Shaping a nanobody against an RteC family protein

The starting design is a 112-residue nanobody that sits against a patch of helices and loops on an RteC family protein from Bacteroidales, touching it with all three CDR loops and part of its framework. Every structure and every statement about binding here comes from computation, and nothing has been measured.

The target sequence is MHLIDETIELIKTEVRIVNLRIKYPEQFQQHANKLFLSPLHLADKTSLINIMEIVSGLFLSKRIIYQNEKPVHLTDLGKAFEWLFNIKLGDYHQKYMDVIKRKPAKLTEFLNELANLTRKEHENKGYR

The starting nanobody is EVQLVESGGGLVQAGGSLRLSCVASGITFDDNMTAWYRQPPGNERDWVATIEGDSPYYADSVKGRFTVSRDNAKNTLYLQMNSLEPEDTATYYCWDFYDDIWGQGTLVTVSS

Predicted starting complex, target first:
Amino acid sequence: MHLIDETIELIKTEVRIVNLRIKYPEQFQQHANKLFLSPLHLADKTSLINIMEIVSGLFLSKRIIYQNEKPVHLTDLGKAFEWLFNIKLGDYHQKYMDVIKRKPAKLTEFLNELANLTRKEHENKGYR
Amino acid sequence: EVQLVESGGGLVQAGGSLRLSCVASGITFDDNMTAWYRQPPGNERDWVATIEGDSPYYADSVKGRFTVSRDNAKNTLYLQMNSLEPEDTATYYCWDFYDDIWGQGTLVTVSS
């Protein structure tokens, strides 16, 4: 009896939401999109393995944590990057292994590129 | 002292089944991230399956044939292996992410 009442209220709520979407389709869709989507995207030709290289490094660092201070699971970290860049990484554990199995010359290629860009900017700005 | 001890390996005919166990002491598996890896003879260690909290994940080569699970009361991680093939022959290892430790492994041999 209590479960049936809760189910009825859920159905009533869903009908209200559908009616709002019908009545205000553009405003509802546009507002929802701005609230739940990152505005960031990757430039064309950016390799997703480069992003997975960053995810893998952050995962291994154990510095990204939940509120209970435990290191995050790989899948949650992967999902955060998917949201941030509007991309799809997919099989996170397999993609992680794809990064880890790379030959040494490729293993940290993108991380090293980022480090070199930071050092170059330091030098270009005249810092010692 | 933290230890992982695998068991359940052995010789089995192709098409057969085995269930591997990994018992933890000094840590709890609870909602930890724990995994099975395997090392075929003469090859590198390769990922098989992971359980994150209650969510399992599998390498493509074992999807549909293997099932990873955990029994928190026994502090034990399981790998149920069905429809075994000769390429599944390997030493199987249990791995714990939070403490970054491995078990000693259990040998599985699948004969043609």

Residues are numbered sequentially along each chain, with no antibody numbering scheme. In the middle of the interface, the binder's E52 hydrogen bonds to target T75 and H93 and to the backbone of target L74 and T75. Binder M33, T50 and Y57 gather around that same histidine. On one side, binder F97 lies against target F59 and K62, and binder Y98 against target P71. On the other, the framework's Y37 and W47 cover target M97, while its D46 forms a salt bridge with target K101.

Edits are always to the binder, and each trial is compared with the template, the best design so far.

Trial 1, N32H+M33F+E52D+D99E, is predicted to bind far worse, with no reliable placement on the target. Binder positions 32 and 99 have no steady contacts to lose, but M33 touches target F59 and H93, and E52 holds a web of hydrogen bonds. Aspartate keeps the charge with one carbon less, so it may fall short of those partners.

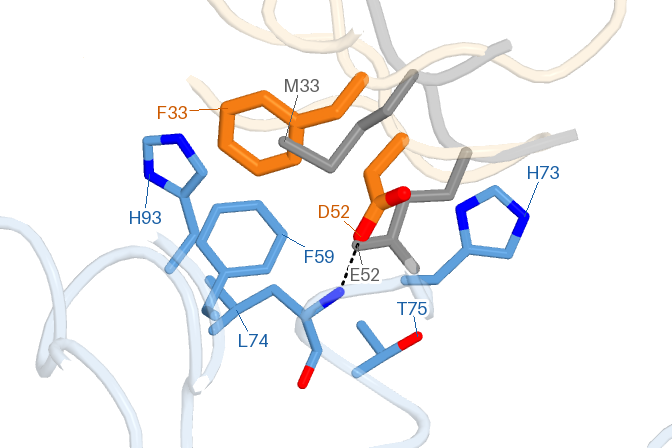
E52D and M33F near target F59, H73, T75 and H93, with old side chains gray, new ones orange and target residues blue. In every panel, a dashed line is a polar contact in that particular model; the description keeps to bonds found in a majority of the models.

Trial 2 makes D31G+Y57F+A59F+F97D and is expected to hurt greatly. The model cannot settle on a complex. One plausible cause is F97D, which swaps a ring lying against target F59 for a small charged group that is costly to bury.

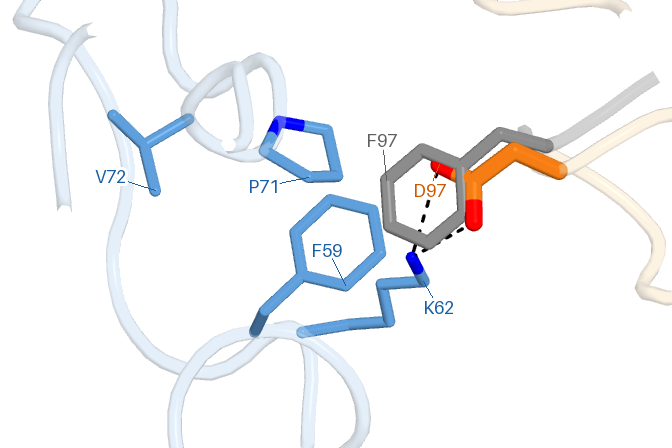
F97D beside target F59, K62, P71 and V72.

In trial 3, D31K+E52Q+Y57E+F97Y is predicted to weaken binding sharply, and the docking is again uncertain. Glutamine removes the charge from the group that bonds to target T75 and H93, while glutamate at binder 57 takes away the ring resting on them. Either could matter.

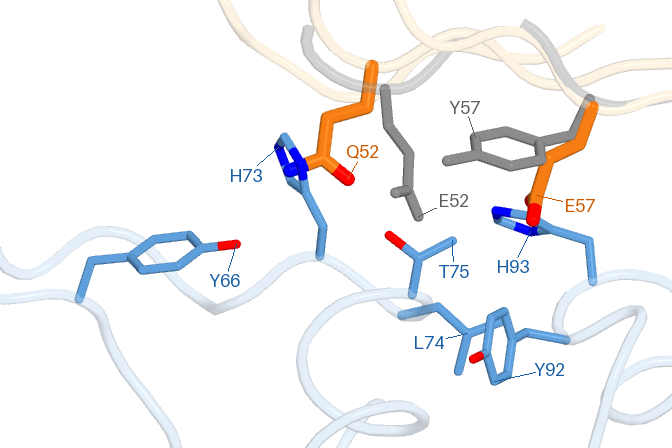
E52Q and Y57E laid onto the earlier design's pose, near target H73, T75, Y92 and H93.

Trial 4, E52Y+Y57E+F97K, is also predicted to bind much worse, leaving no dependable structure. Tyrosine probably cannot reproduce the compact bonding of the binder's E52, and lysine at binder 97 would put a positive charge next to target K62.

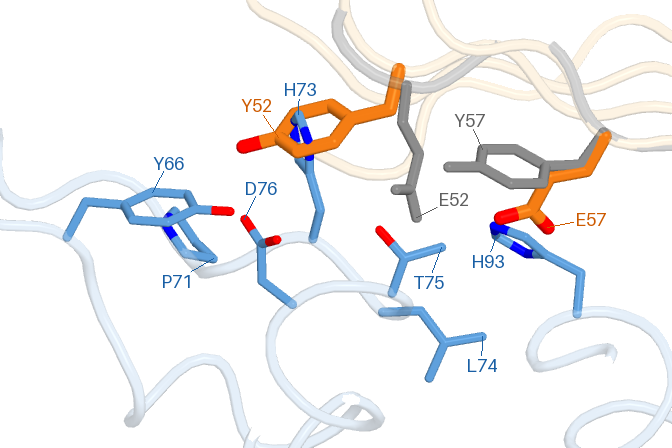
E52Y and Y57E laid onto the earlier design's pose, near target H73, T75, D76 and H93.

Trial 5 pairs E52L+Y57H and is expected to hurt badly. No clear binding mode emerges. A leucine side chain cannot hydrogen bond, so the polar groups of target T75 and H93 would lose their partner, though the smaller ring at binder 57 may share the blame.

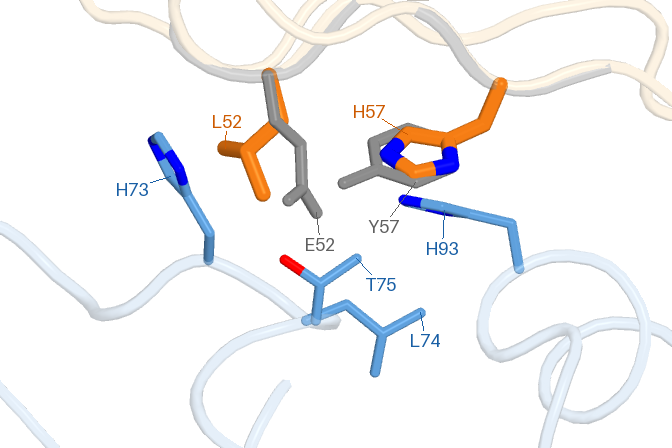
E52L and Y57H laid onto the earlier design's pose, near target H73, L74, T75 and H93.

Trial 6, N32D+G53V+D54S+F97Y, is predicted to strengthen binding. The binder's new Y97 keeps the old contacts with target F59 and K62, reaches target P71, and adds hydrogen bonds to the backbone of target F59 and V72. A hydroxyl on the same ring seems the likeliest source of the gain, since the other edited residues at most brush target H73, but it is not tested alone. Although binder E52 loses its bond to the backbone of target L74, this design becomes the template.

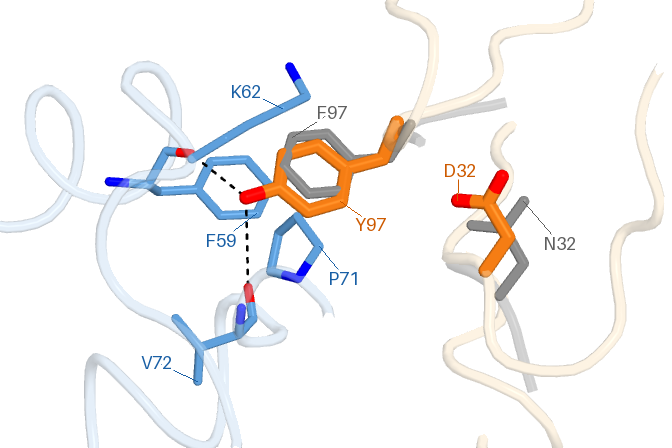
F97Y and N32D, with target F59, K62, P71 and V72.

Trial 7 tries Y57S+Y97K+Y98L, which is predicted to bind far worse and yields no trustworthy complex. It strips out the binder rings that cover target T75 and H93, F59 and K62, and K70 and P71. The replacements probably offer too little flat surface.

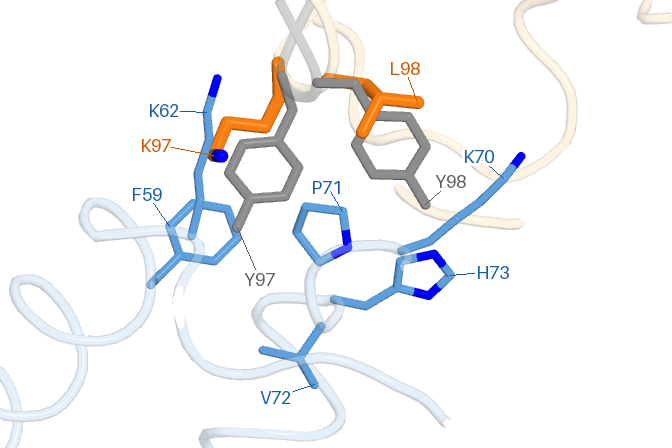
Y97K and Y98L beside target F59, K62, K70 and P71.

For trial 8, M33F+E52D+Y97H is expected to hurt severely, and the nanobody has no settled position. The acid at binder 52 is shortened again, and histidine at binder 97 is probably too short to reach the target backbone as tyrosine does.

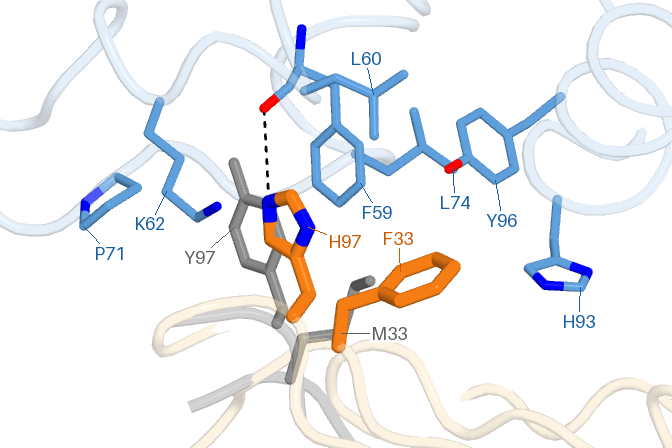
Y97H and M33F near target F59, K62, P71 and H93.

Trial 9, D31Q+M33I+Y57Q+A59N, is predicted to weaken binding. The binder's Q31 keeps a backbone bond to target H73 but gives up the salt bridge that D31 makes with target K70 in this template. Binder I33 touches target H73 instead of H93, and binder Q57 bonds to the backbone of target H93 but leaves target T75. The lost charge pair and reduced packing may outweigh the new contacts.

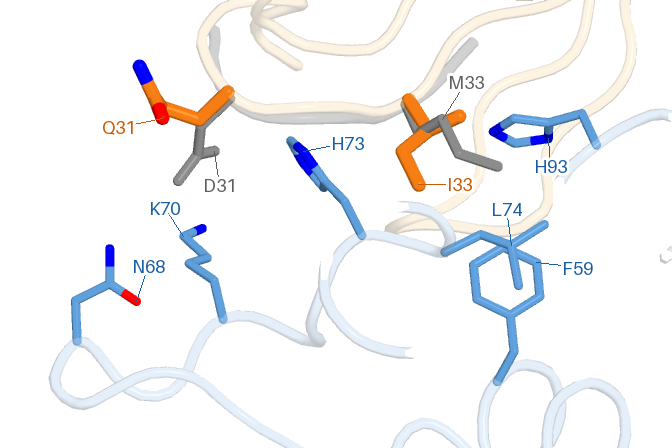
M33I and D31Q near target F59, K70, H73 and H93.

Trial 10 makes T34L+T50V and is expected to help. Valine is shaped like threonine, with a methyl in place of the hydroxyl, and it still rests against target H93, perhaps as a better nonpolar neighbour for that ring. Binder L34 has no steady target contact, so any effect it has is likely indirect. Nearby, binder W47 gains a hydrogen bond to target Q94. Both edits pass into the template.

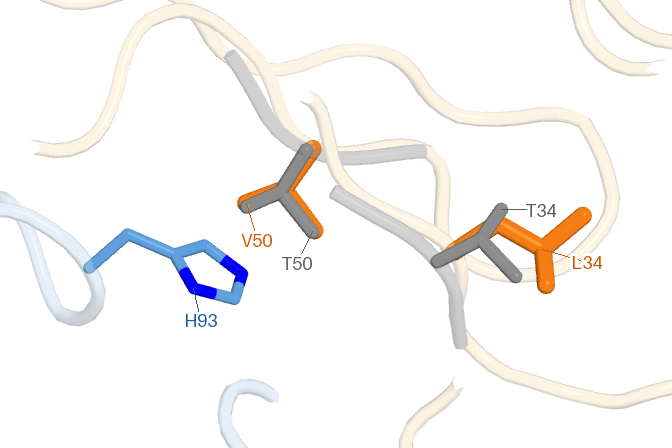
T50V and T34L, with target H93.

In trial 11, F29L+D30G+Y57W is predicted to bind worse. The binder's Y57 touches only target H93 in this template, whereas tryptophan also reaches target T75 and Y92. Binder positions 29 and 30 make no steady target contact before or after, so the contacts do not explain the loss.

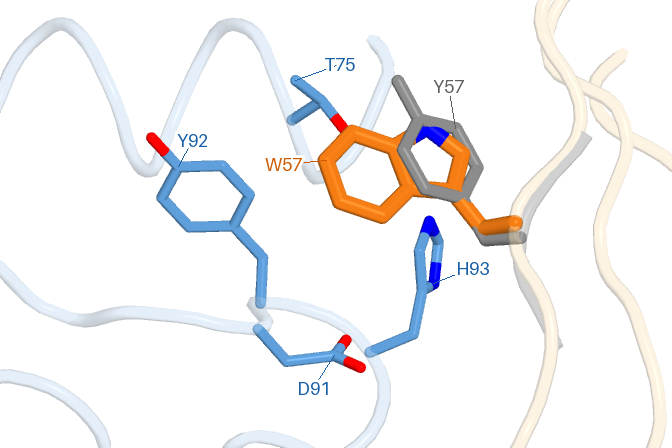
Y57W beside target T75, D91, Y92 and H93.

Trial 12, Y57W+Y97H+Y98R, is predicted to weaken binding greatly, with no credible docking. Both CDR3 tyrosines go, including Y98, which now hydrogen bonds to target H73 and the backbone of target P71. Arginine there would also bring a positive charge toward target K70.

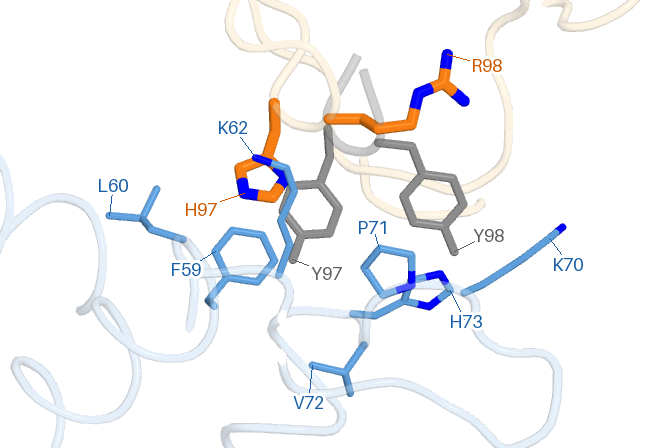
Y97H and Y98R near target F59, K62, K70, P71 and H73.

Trial 13 brings M33Q+V50L+Y97W and is expected to hurt a great deal, although a complex still forms in the model. Binder W97 stays against target F59 and K62 but loses target P71 and the tyrosine's bonds to the backbone of target F59 and V72. Binder Q33 trades contact with target H93 for a bond to the backbone of target L74, while binder L50 stays on the histidine. The binder's W47 and Y98 lose hydrogen bonds too, suggesting that the new side chains disturb the wider fit.

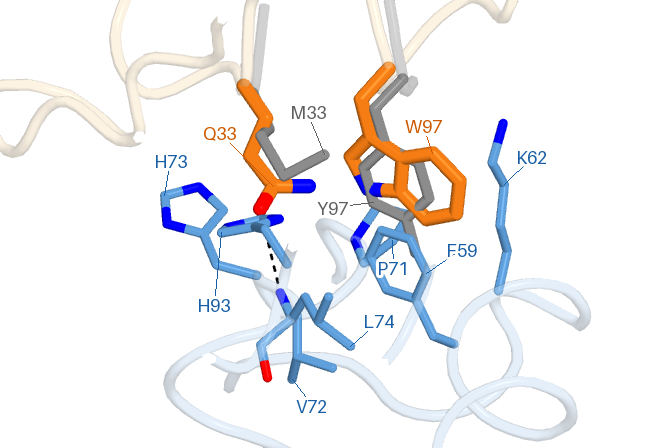
Y97W and M33Q near target F59, K62, P71, L74 and H93.

Trial 14, D30G+S55G+Y57W, is predicted to bind better and becomes the template. The large indole of binder W57 spreads across target T75, D91, Y92 and H93. Neither glycine makes steady target contact, yet binder V53 now settles against target H73 with a backbone hydrogen bond, and binder S54 bonds to target T75.

Compare trial 11, which shares D30G and Y57W. The difference lies in keeping binder F29, adding S55G, or both. Glycine may let CDR2 turn closer to the target, and F29 may support CDR1 from within.

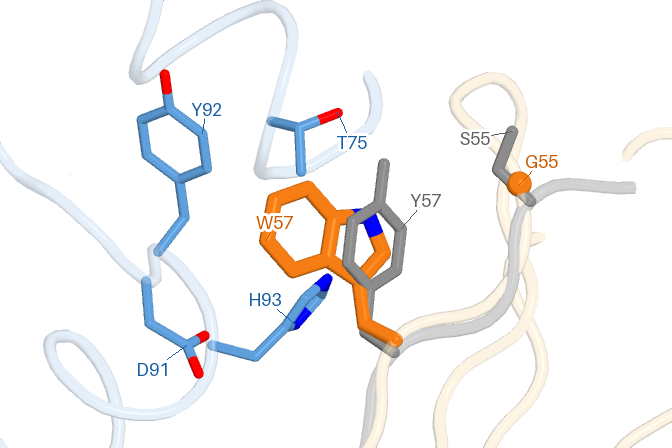
Y57W and S55G, with target T75, D91, Y92 and H93.

With trial 15, D32H+S54G+W57Y+Y97P, binding is predicted to weaken steeply, and the pose becomes unreliable. The edits remove the serine that bonds to target T75 and shrink the ring at binder 57. Proline at binder 97 lacks both an aromatic face and a backbone NH, so it probably suits the site by target F59 and K62 poorly.

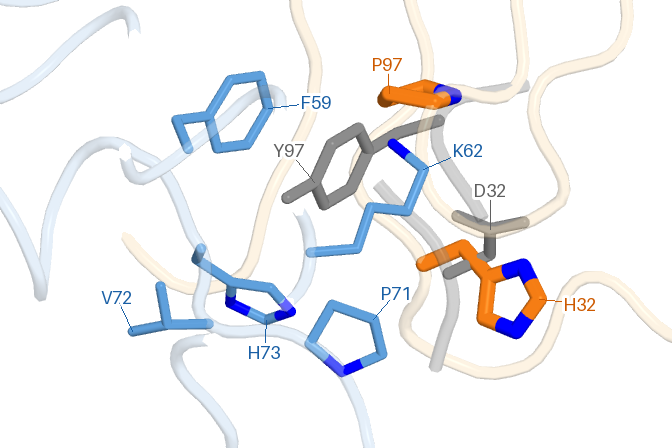
Y97P and D32H near target F59, K62, P71 and H73.

Trial 16, W57Y+Y97R, is predicted to bind far worse, without a convincing complex. Earlier templates dock with tyrosine at binder 57, so suspicion falls mainly on the arginine, which replaces the ring against target F59 with a positive charge beside target K62.

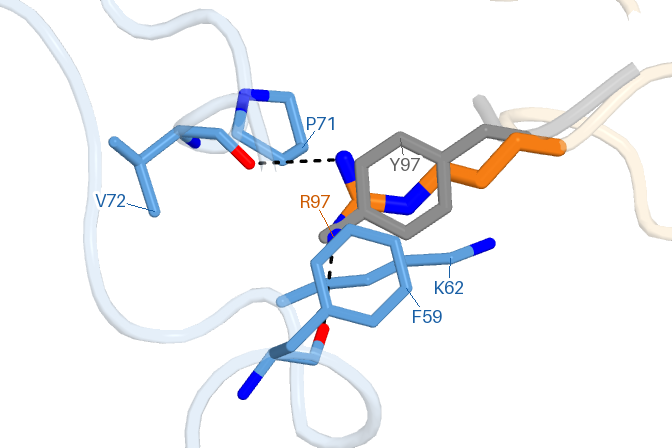
Y97R beside target F59, K62, P71 and V72.

Trial 17 combines D31E+E52F+Y98F and is expected to hurt heavily. The model finds no firm placement. Phenylalanine cannot make the side-chain hydrogen bonds of binder E52 to target T75 and H93, or that of binder Y98 to target H73, so this polar patch likely goes unsatisfied.

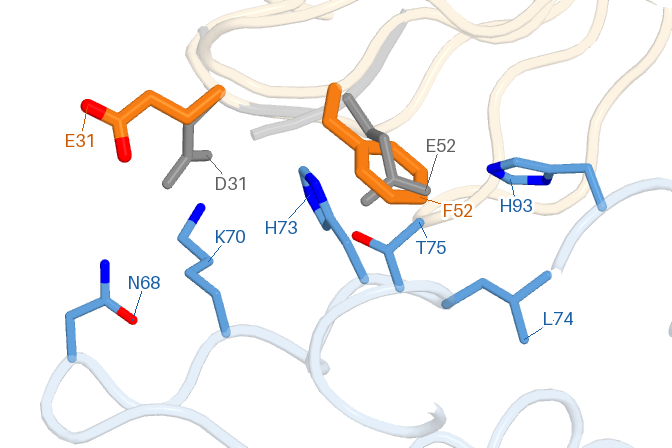
E52F and D31E laid onto the earlier design's pose, near target K70, H73, T75 and H93.

Trial 18, M33F+V50T, is predicted to weaken binding. Both binder positions keep their neighbours, with F33 against target F59, H73, L74 and H93, and T50 against target H93. However, binder W47 loses its packing and hydrogen bond with target Q94. That bond appears when valine arrives in trial 10, which hints that binder position 50 helps seat the framework, though the rigid ring at 33 could also be responsible.

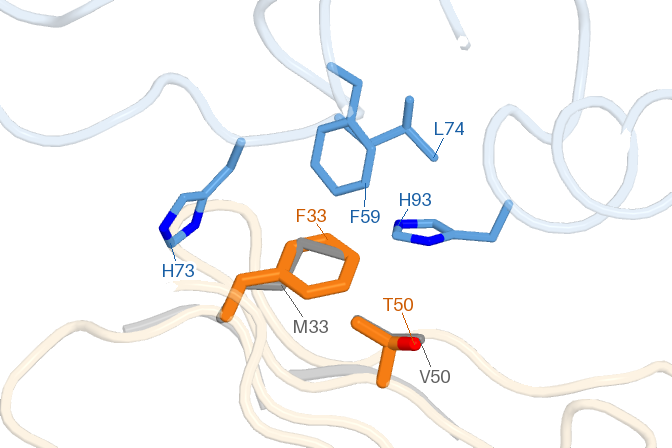
M33F and V50T near target F59, H73, L74 and H93.

In trial 19, S54I+Y97S+D100L is predicted to bind much worse, and no pose can be trusted. Isoleucine cannot keep the serine's bond to target T75, and serine at binder 97 is probably too small to cover target F59 and P71. The binder's D100 only grazes target K62, but its loss removes a complementary charge.

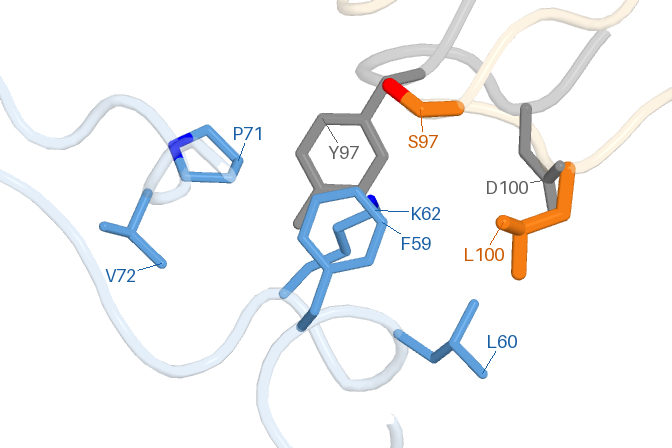
Y97S and D100L near target F59, K62, P71 and V72.

The best design overall is the template from trial 14, carrying D30G+N32D+T34L+T50V+G53V+D54S+S55G+Y57W+F97Y. It is predicted to bind far better than the start, with moderate confidence in its modelled interface.

Its sequence is EVQLVESGGGLVQAGGSLRLSCVASGITFGDDMLAWYRQPPGNERDWVAVIEVSGPWYADSVKGRFTVSRDNAKNTLYLQMNSLEPEDTATYYCWDYYDDIWGQGTLVTVSS

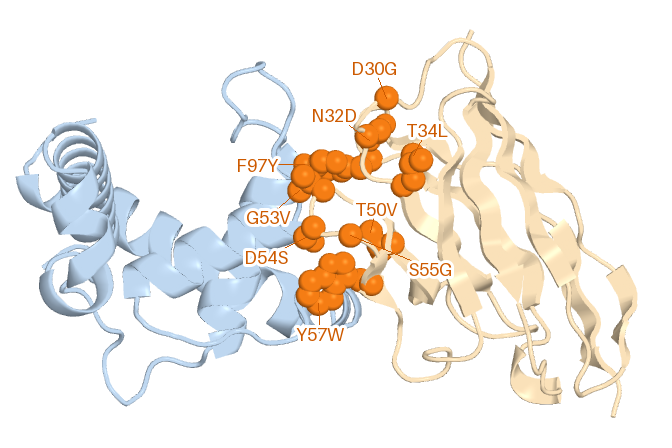
The whole final complex, with the target pale blue, the binder pale orange and side chains that differ from the start as orange spheres.

What does this target want from a binder? The predictions favor a polar centre surrounded by aromatic and nonpolar side chains, though edits come in groups and each preference is an inference. At the centre, they favor glutamate at binder 52, bonding to target T75 and H93. Every variant that replaces it is predicted to bind far worse. Around it, they favor methionine at binder 33 against target F59 and H93, valine at 50 against target H93, and serine at 54 bonding to target T75. Tryptophan at binder 57 covers target D91, Y92 and H93, and is favored in the company of binder G55 and F29.

In CDR3, the predictions favor tyrosine at binder 97 and 98, with rings against target F59, K62, K70 and P71 and hydroxyls available to the target backbone and H73. The framework's Y37, D46 and W47 hold target Q94, M97 and K101, and remain unedited throughout. The changes to avoid, on these predictions, are shortening or neutralizing the binder's E52, placing positive charge near target K62 and K70, and trading the binder's interface rings for small or charged side chains.